Editing a helical minibinder against ribosomal protein bL21

The target was large ribosomal subunit protein bL21, from the bacterial candidate phyla: MKYAVIVTGGKQYQVAEGETIKVEKLEGKPKKAVKFSDVLLVVSDKVRKIGTPKVAGASVTAEIVAQKKAKKIRVAKFRAKSRYRLVRGHRQNITELAIKKIT

The starting design was a 72-residue minibinder: GEYRYTKAQKEVMAKVLKEESRAFREKTGKKNPKLWLEYRQAFAQLIKAIEQDDPAGVRRYDAKMEELERRQ

In silico complex, binder last:
């Protein structure tokens, strides 16, 4: 089994080849190829590469599956209008990716 | 500098690498407890090196863990 830890949108994701994951919004339509070079770890049955802090020469390729909105989140707030507006309708845009190859 | 792990990155790295340590223990812990002890010690040092942004330590203890994995 081959997996990696990548960084995109300031967040870290453990990904495996053939996995579908949801990440911070990326630009593009479904079927667009995406390549990630910010790789912290690559592990396979025979190889482990630990970044210091990034694994040089490593990459992960993926394909956009869909552009979606995350489920709404709710936070209790004081009734200060614009500054403390409840996150009603606050839905992060997310991009669903199919992980194709970890190199 | 910008070439160091963030706190969040250190946390994810520790979590993911703990899965590797657990797999080693499951394969080797009963059959060769001494080898497991050596691996556990090297793993602890690897995690410490990541926490301390010590790339030489990371290379050293990852190499030690690889050597022990070849002896399973």
């Amino acid at each position: 089994m081959k997996y990696a830890v990548i960084v995109t949108g300031g967040k870290q994701y453990q990904v495996a080849e053939g996995e579908t994951i949801k990440v911070e919004k990326l630009e593009g339509k479904p079927k667009k190829a995406v390549k990630f070079s910010d790789v912290l770890l690559v592990v396979s049955d025979k190889v482990r590469k630990i970044g210091t802090p990034k694994v040089a020469g490593a990459s992960v390729t993926a394909e956009i599956v869909a552009q979606k909105k995350a489920k709404k989140i709710r936070v209790a707030k004081f009734r200060a209008k614009s500054r403390y507006r409840l996150v009603r309708g606050h839905r992060q845009n997310i991009t669903e990716l199919a992980i194709k190859k970890i190199t | 500098g910008e070439y160091r792990y963030t706190k969040a990155q250190k946390e994810v790295m520790a979590k993911v690498l703990k899965e590797e340590s657990r797999a080693f223990r499951e394969k080797t812990g009963k059959k060769n407890p001494k080898l497991w002890l050596e691996y556990r010690q090297a793993f602890a040092q690897l995690i410490k090196a990541i926490e301390q942004d010590d790339p030489a330590g990371v290379r050293r203890y990852d190499a030690k863990m690889e050597e022990l994995e070849r002896r399973q």

The site comprised target strand residues Tyr3, Val5, Val7, Gln12, Gln14, Leu40, Leu41, Val43, Arg48 and Ile50, with loop residues Lys46, Val47, Gly51, Thr52 and Pro53. The binder's first helix lay across the patch around target Val5, Leu40 and Leu41, while its third followed the stretch from Arg48 to Thr52. Every structure and outcome here was computed, and none was measured at the bench. Each mutant was made from the best design so far, the parent, and compared with it.

The D62N substitution was predicted to enhance affinity. In the third helix, binder Asp62 had made a salt bridge and a backbone hydrogen bond with target Arg48. Asn62 hydrogen-bonded to both the side chain and backbone of Arg48, still resting on target Ile50. An amide can donate hydrogen bonds as well as accept them, which probably suited this spot. Binder Glu20 and Glu66 also engaged Arg48, and this mutant became the parent.

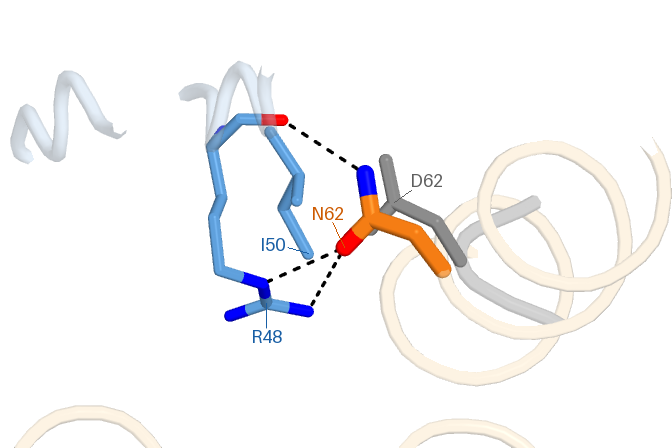
D62N beside target Arg48 and Ile50, with the old side chain in gray, the new one in orange and target residues in blue. These views use one predicted model apiece and draw its polar contacts as dashes; the text follows the consensus of the predictions, so the two can differ.

The predicted outcome of E20A/N62Q was a large loss of binding. In the first helix, binder Ala20 gave up the glutamate's hydrogen bond to target Tyr3 and its salt bridge to Arg48. The longer Gln62 left Arg48 for target Lys49 and the backbone of Ile50. Both edits loosened the hold on the arginine, so either could have been responsible.

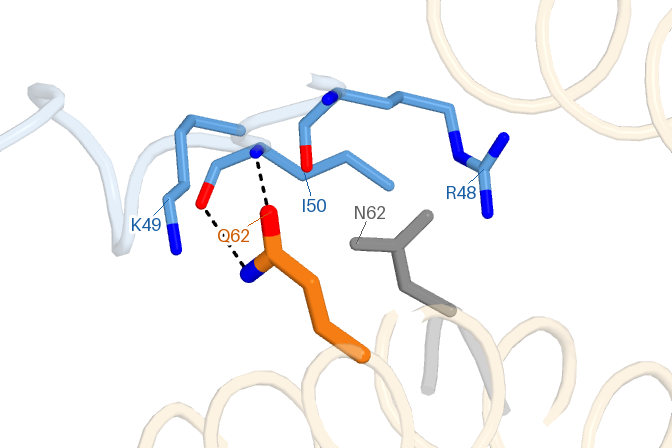
N62Q with target Arg48, Lys49 and Ile50.

Next to the parent, the Y5F mutant was expected to bind worse. Binder Tyr5, in the N-terminal loop, had hydrogen-bonded to the backbone of target Gly51. Phe5 lay against target Leu40, Gly51 and Pro53 but had no hydroxyl to offer, and the extra packing apparently did not replace that bond. Binder Glu20 also lost its hydrogen bond to target Tyr3.

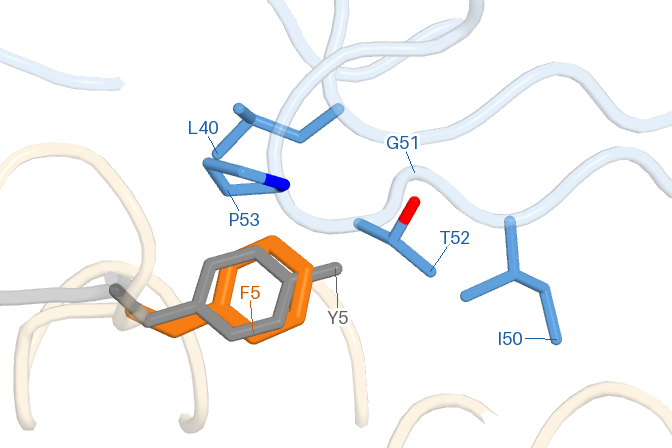
Y5F with target Leu40 and the stretch from Ile50 to Pro53.

Then came R59Q/E69T, which badly hurt predicted binding. Binder Arg59 had only grazed target Thr52, whereas Gln59 settled against it and hydrogen-bonded to the backbone of Ile50. Further along the third helix, however, Thr69 made no lasting contact where Glu69 had paired with target Arg48. The missing salt bridge was the likelier cost, although the edits were not separated.

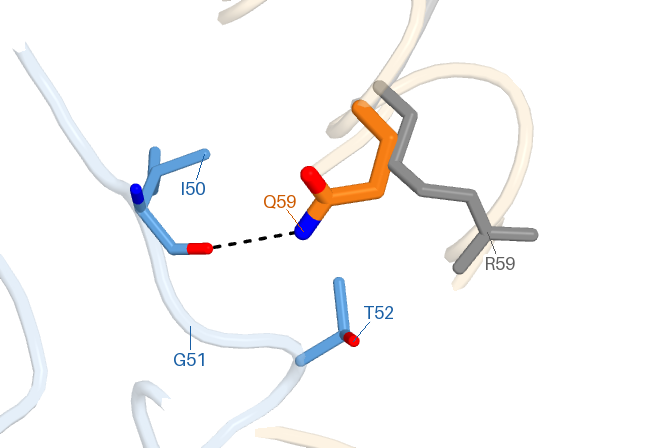
R59Q with target Ile50, Gly51 and Thr52.

The A8L/E69W substitutions sharply reduced predicted affinity, and the mutant could not be placed reliably on the target. Binder Ala8 had sat at the edge of the interface near target Gln12, and Glu69 had paired with Arg48. Added bulk or lost charge might have mattered, but there were no trustworthy new contacts to tell from.

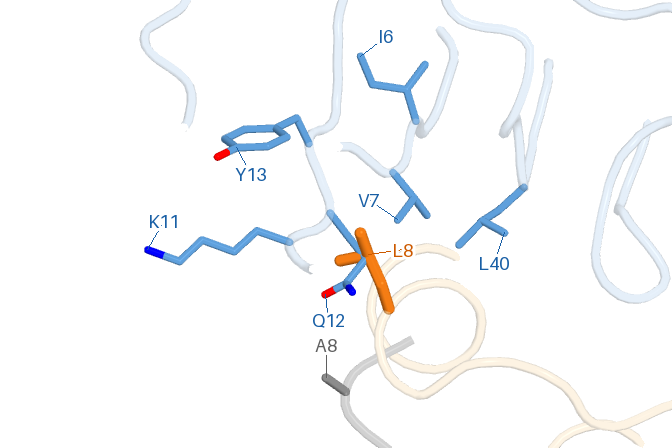
A8L overlaid on the parent's pose, near target Val7, Lys11, Gln12 and Leu40.

For E66V/E69D, the computed outcome was a large loss of binding. Binder Val66 could not reproduce the glutamate's hydrogen bond to the backbone of target Arg48, and Asn62 also lost its bond to that side chain. The shorter Asp69 still formed the salt bridge, which suggested that charge pairing alone was not enough to hold the arginine well.

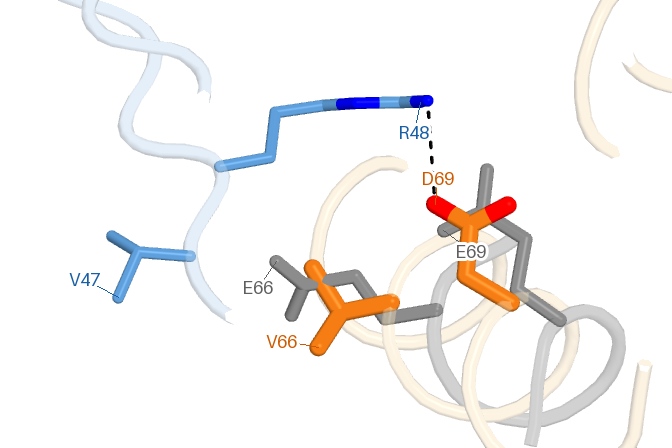
E66V/E69D with target Val47 and Arg48.

Against the parent, V16E/L17F/E66I was predicted to bind far worse, with no dependable placement. Binder Val16 had nestled among target Tyr3, Val5, Gln14 and Leu41, and Leu17 against Leu41 and Ile50. A charge in that largely nonpolar patch, a bulky ring beside it and the removal of Glu66's hydrogen bond were all plausible liabilities.

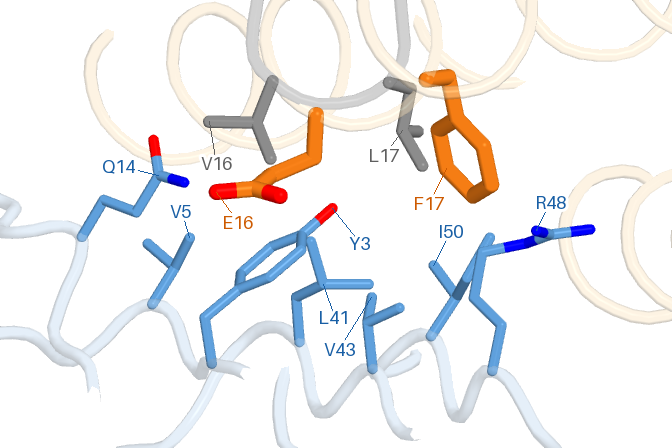
V16E and L17F overlaid on the parent's pose, near target Tyr3, Val5, Leu41 and Ile50.

Consider Q9M/V16A, which greatly weakened modelled binding. Binder Met9 touched target Gln12 and Leu40, just as the glutamine had. Ala16 kept target Tyr3, adding a backbone hydrogen bond, but no longer reached Val5, Gln14 or Leu41. Binder Met13 also lost target Leu41, and Glu20 its salt bridge. An underfilled patch seemed the likelier explanation, though V16A was not tested alone.

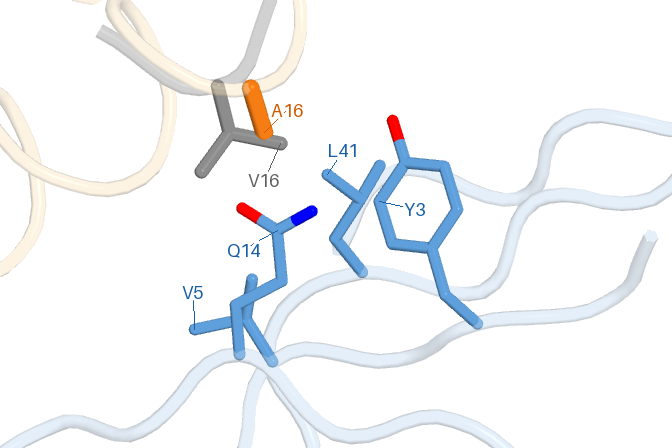
V16A with target Tyr3, Val5, Gln14 and Leu41.

The M13L/E20Q/P55A substitutions enhanced predicted affinity. Binder Leu13 kept the methionine's contacts with target Leu40 and Leu41 and added Ile50, as a branched hydrophobe well might. Gln20 traded the salt bridge with target Arg48 for a hydrogen bond and let go of Tyr3, while Ala55 touched Thr52 as the proline had. Binder Tyr5 also lay more fully against target Leu40, Gly51 and Thr52. No edit could take the credit alone, and all three went into the new parent.

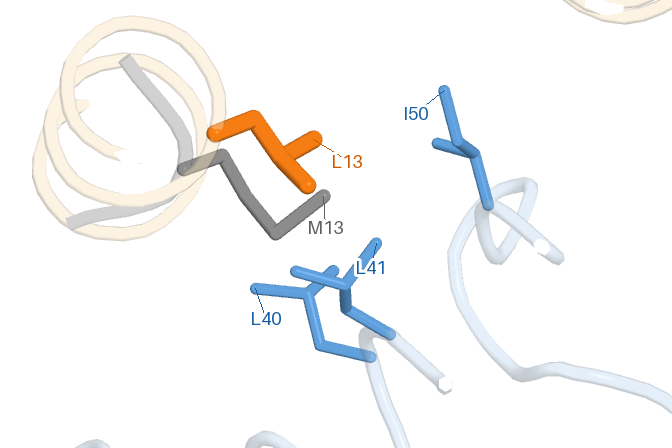
M13L with target Leu40, Leu41 and Ile50.

The expected outcome of V12T/E69G was a steep drop in binding. In the first helix, binder Thr12 gained a hydrogen bond to target Gln12 but lost the valine's contact with Val5. Gly69 abandoned the salt bridge to target Arg48, and glycine also tends to destabilize helices. The new polar bond apparently fell well short of compensating.

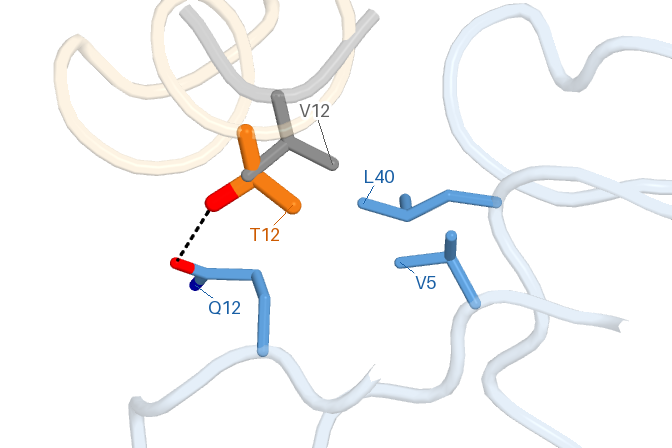
V12T with target Val5, Gln12 and Leu40.

Next to the parent, Y3V/Y5Q/A8Q was predicted to bind about equally well. Binder Val3 only brushed target Pro53, where the tyrosine had covered Thr52 and Pro53. Gln5 offered less packing than Tyr5, but hydrogen-bonded to the backbone of both target Gly51 and Pro53, and Gln8 bonded to target Gln12. Polar gains may have balanced the lost packing. The edits were not kept.

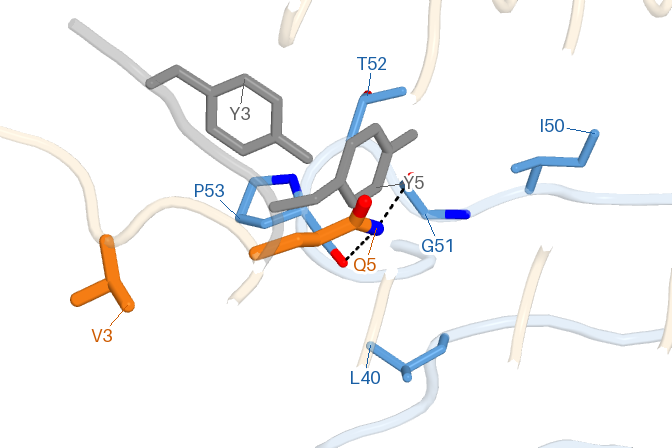
Y5Q and Y3V with target Leu40 and the stretch from Ile50 to Pro53.

Turning to L13I/L46V/V58Y, predicted binding suffered badly, and no credible complex emerged. In the parent, binder Leu13, Leu46 and Val58 had converged on target Ile50, each from a different helix. Reshaping the first, shortening the second and enlarging the third may have spoiled that shared seat.

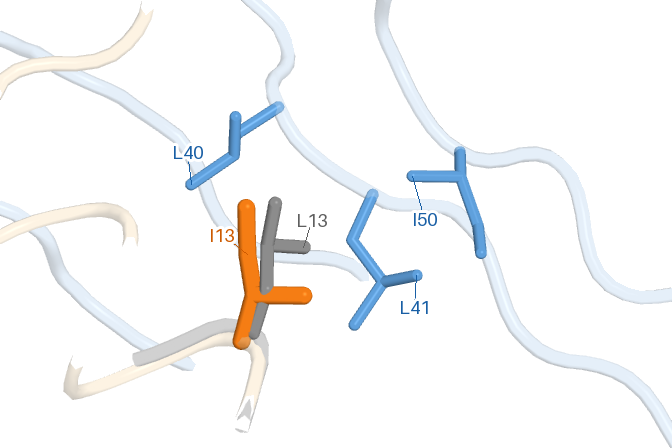
L13I overlaid on the parent's pose, near target Leu40, Leu41 and Ile50.

The E2P/V16I substitutions were computed to enhance affinity. Binder position 2 made no lasting target contact before or after, and Ile16 touched target Tyr3 and Leu41 just as the valine had. The contacts did not explain the gain, though fuller packing or a stiffer N-terminal loop was conceivable. Both edits were carried forward.

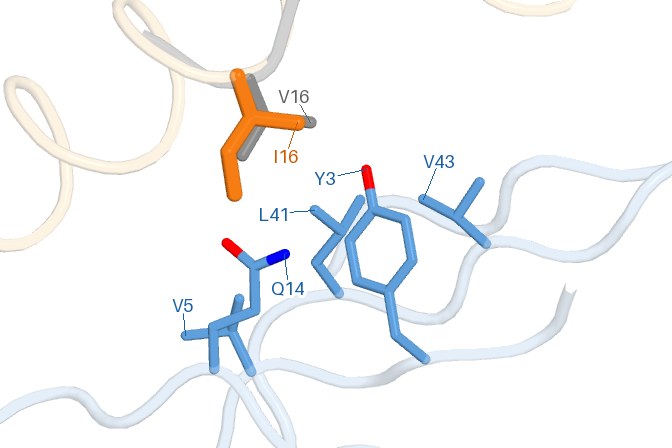
V16I with target Tyr3, Val5, Gln14, Leu41 and Val43.

The predicted outcome of N62S was a loss of binding. Binder Ser62 scarcely reached target Arg48 or Ile50, giving up the asparagine's hydrogen bonds to the one and its packing against the other. Serine is polar too, but it was presumably too short.

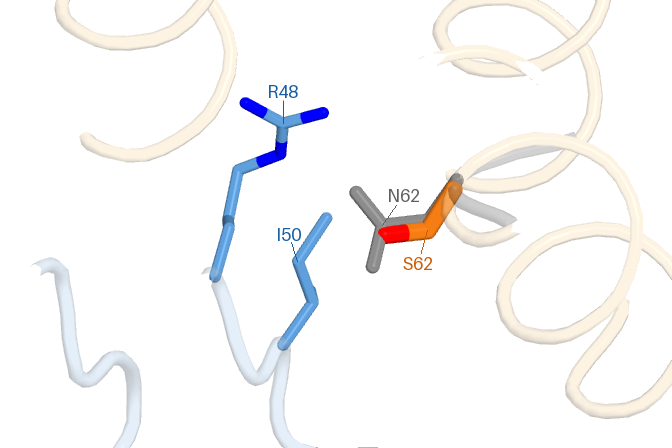
N62S with target Arg48 and Ile50.

Compared with the parent, Q20L/N62H/E69P was expected to bind worse. Binder Leu20 swapped a hydrogen bond to target Arg48 for packing against it and Val43. His62 kept the bond to the arginine's backbone but not to its side chain. Pro69, a poor fit for a helix, lost the salt bridge, although binder Glu66 formed one instead. Binder Leu13 and Val58 also slipped off target Ile50, leaving several possible causes.

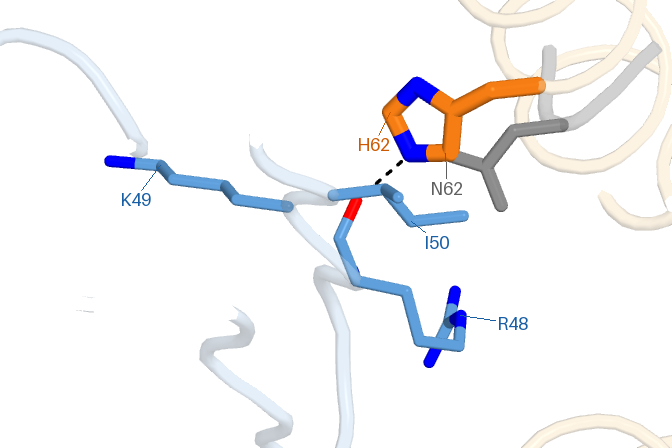
N62H with target Arg48, Lys49 and Ile50.

Take L17V/L46M, which severely hurt predicted binding and left the placement uncertain. Both binder leucines had rested on target Ile50. The replacements were still hydrophobic, so shape may have mattered, valine being shorter and less suited to a helix and methionine more flexible. There were no reliable contacts to confirm this.

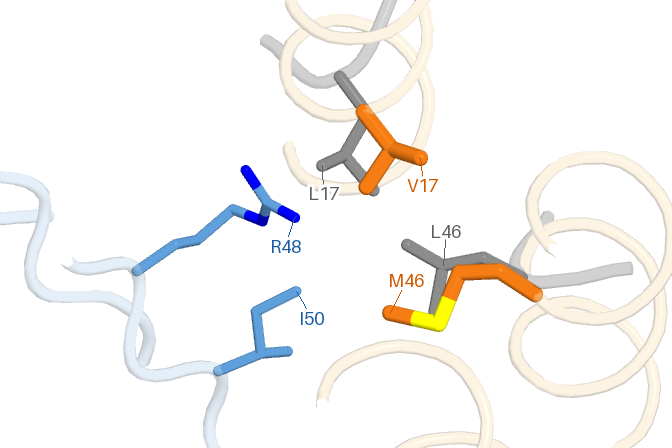
L17V/L46M overlaid on the parent's pose, near target Arg48 and Ile50.

The L46G/E66R substitutions greatly reduced modelled affinity. Binder Gly46 no longer supported target Ile50. Arg66 lost the glutamate's bond to the backbone of target Arg48 and brought a positive charge close to Lys49, while binder Asn62 shifted from Arg48 toward Lys49 and Ile50. Both the cavity and the repulsion probably counted against it.

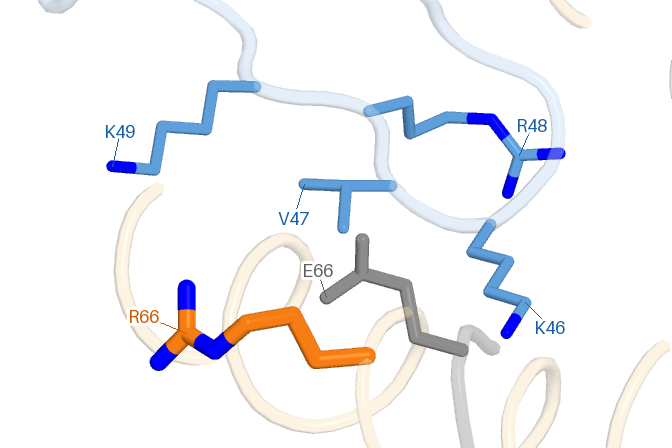
E66R with target Lys46, Val47, Arg48 and Lys49.

The computed outcome of N62D was a loss of binding. Binder Asp62 regained the salt bridge with target Arg48 and still touched Ile50, but lacked the asparagine's hydrogen bond to the arginine's backbone. This mirrored the first mutant in a different background, again suggesting that the amide was worth more here than the charge.

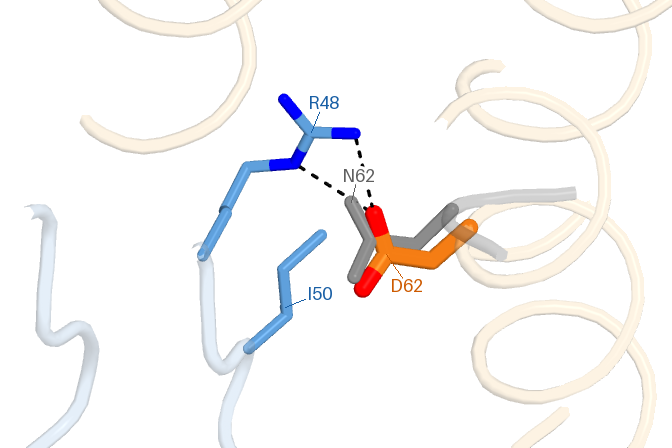
N62D with target Arg48 and Ile50.

The best design overall was therefore the E2P/V16I mutant, which carried E2P/M13L/V16I/E20Q/P55A/D62N relative to the start. It was predicted to bind far better than the starting design, with a confidently modelled interface.

Its sequence was: GPYRYTKAQKEVLAKILKEQSRAFREKTGKKNPKLWLEYRQAFAQLIKAIEQDDAAGVRRYNAKMEELERRQ

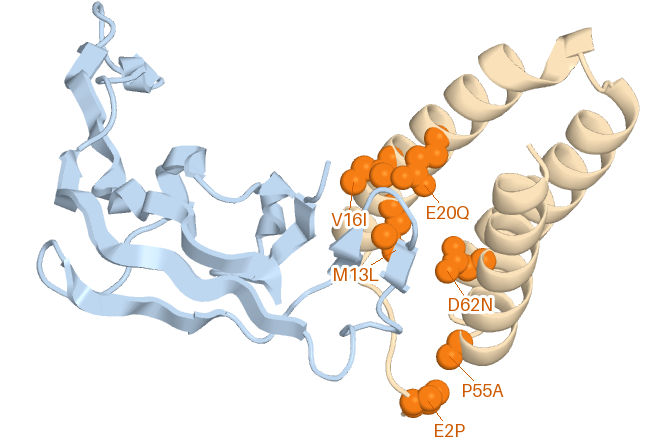
The whole final complex, with the target in pale blue, the binder in pale orange and side chains that differ from the start as orange spheres.

The predictions favored a close aliphatic fit to the target's nonpolar surface. Binder Leu13, Leu17, Leu46 and Val58 surrounded target Ile50, while Val12, Leu13 and Ile16 covered target Val5, Leu40, Leu41 and Tyr3. Mutants that shrank these binder residues, made them polar or introduced aromatic rings fared badly, although always with other edits present.

At target Arg48, the predictions favored polar partners for both backbone and side chain, supplied by binder Gln20, Asn62, Glu66 and Glu69. The clearest preference was for asparagine at 62, which beat aspartate and serine in single edits. Every mutant that replaced Glu66 or Glu69 fell behind, though none isolated either position, and a positive charge near target Lys49 looked best avoided.

At the target's Gly51 loop, the predictions favored a hydrogen-bond donor at binder position 5. Tyrosine served, glutamine was tolerated alongside other edits, and phenylalanine, which cannot make that bond, was one to avoid.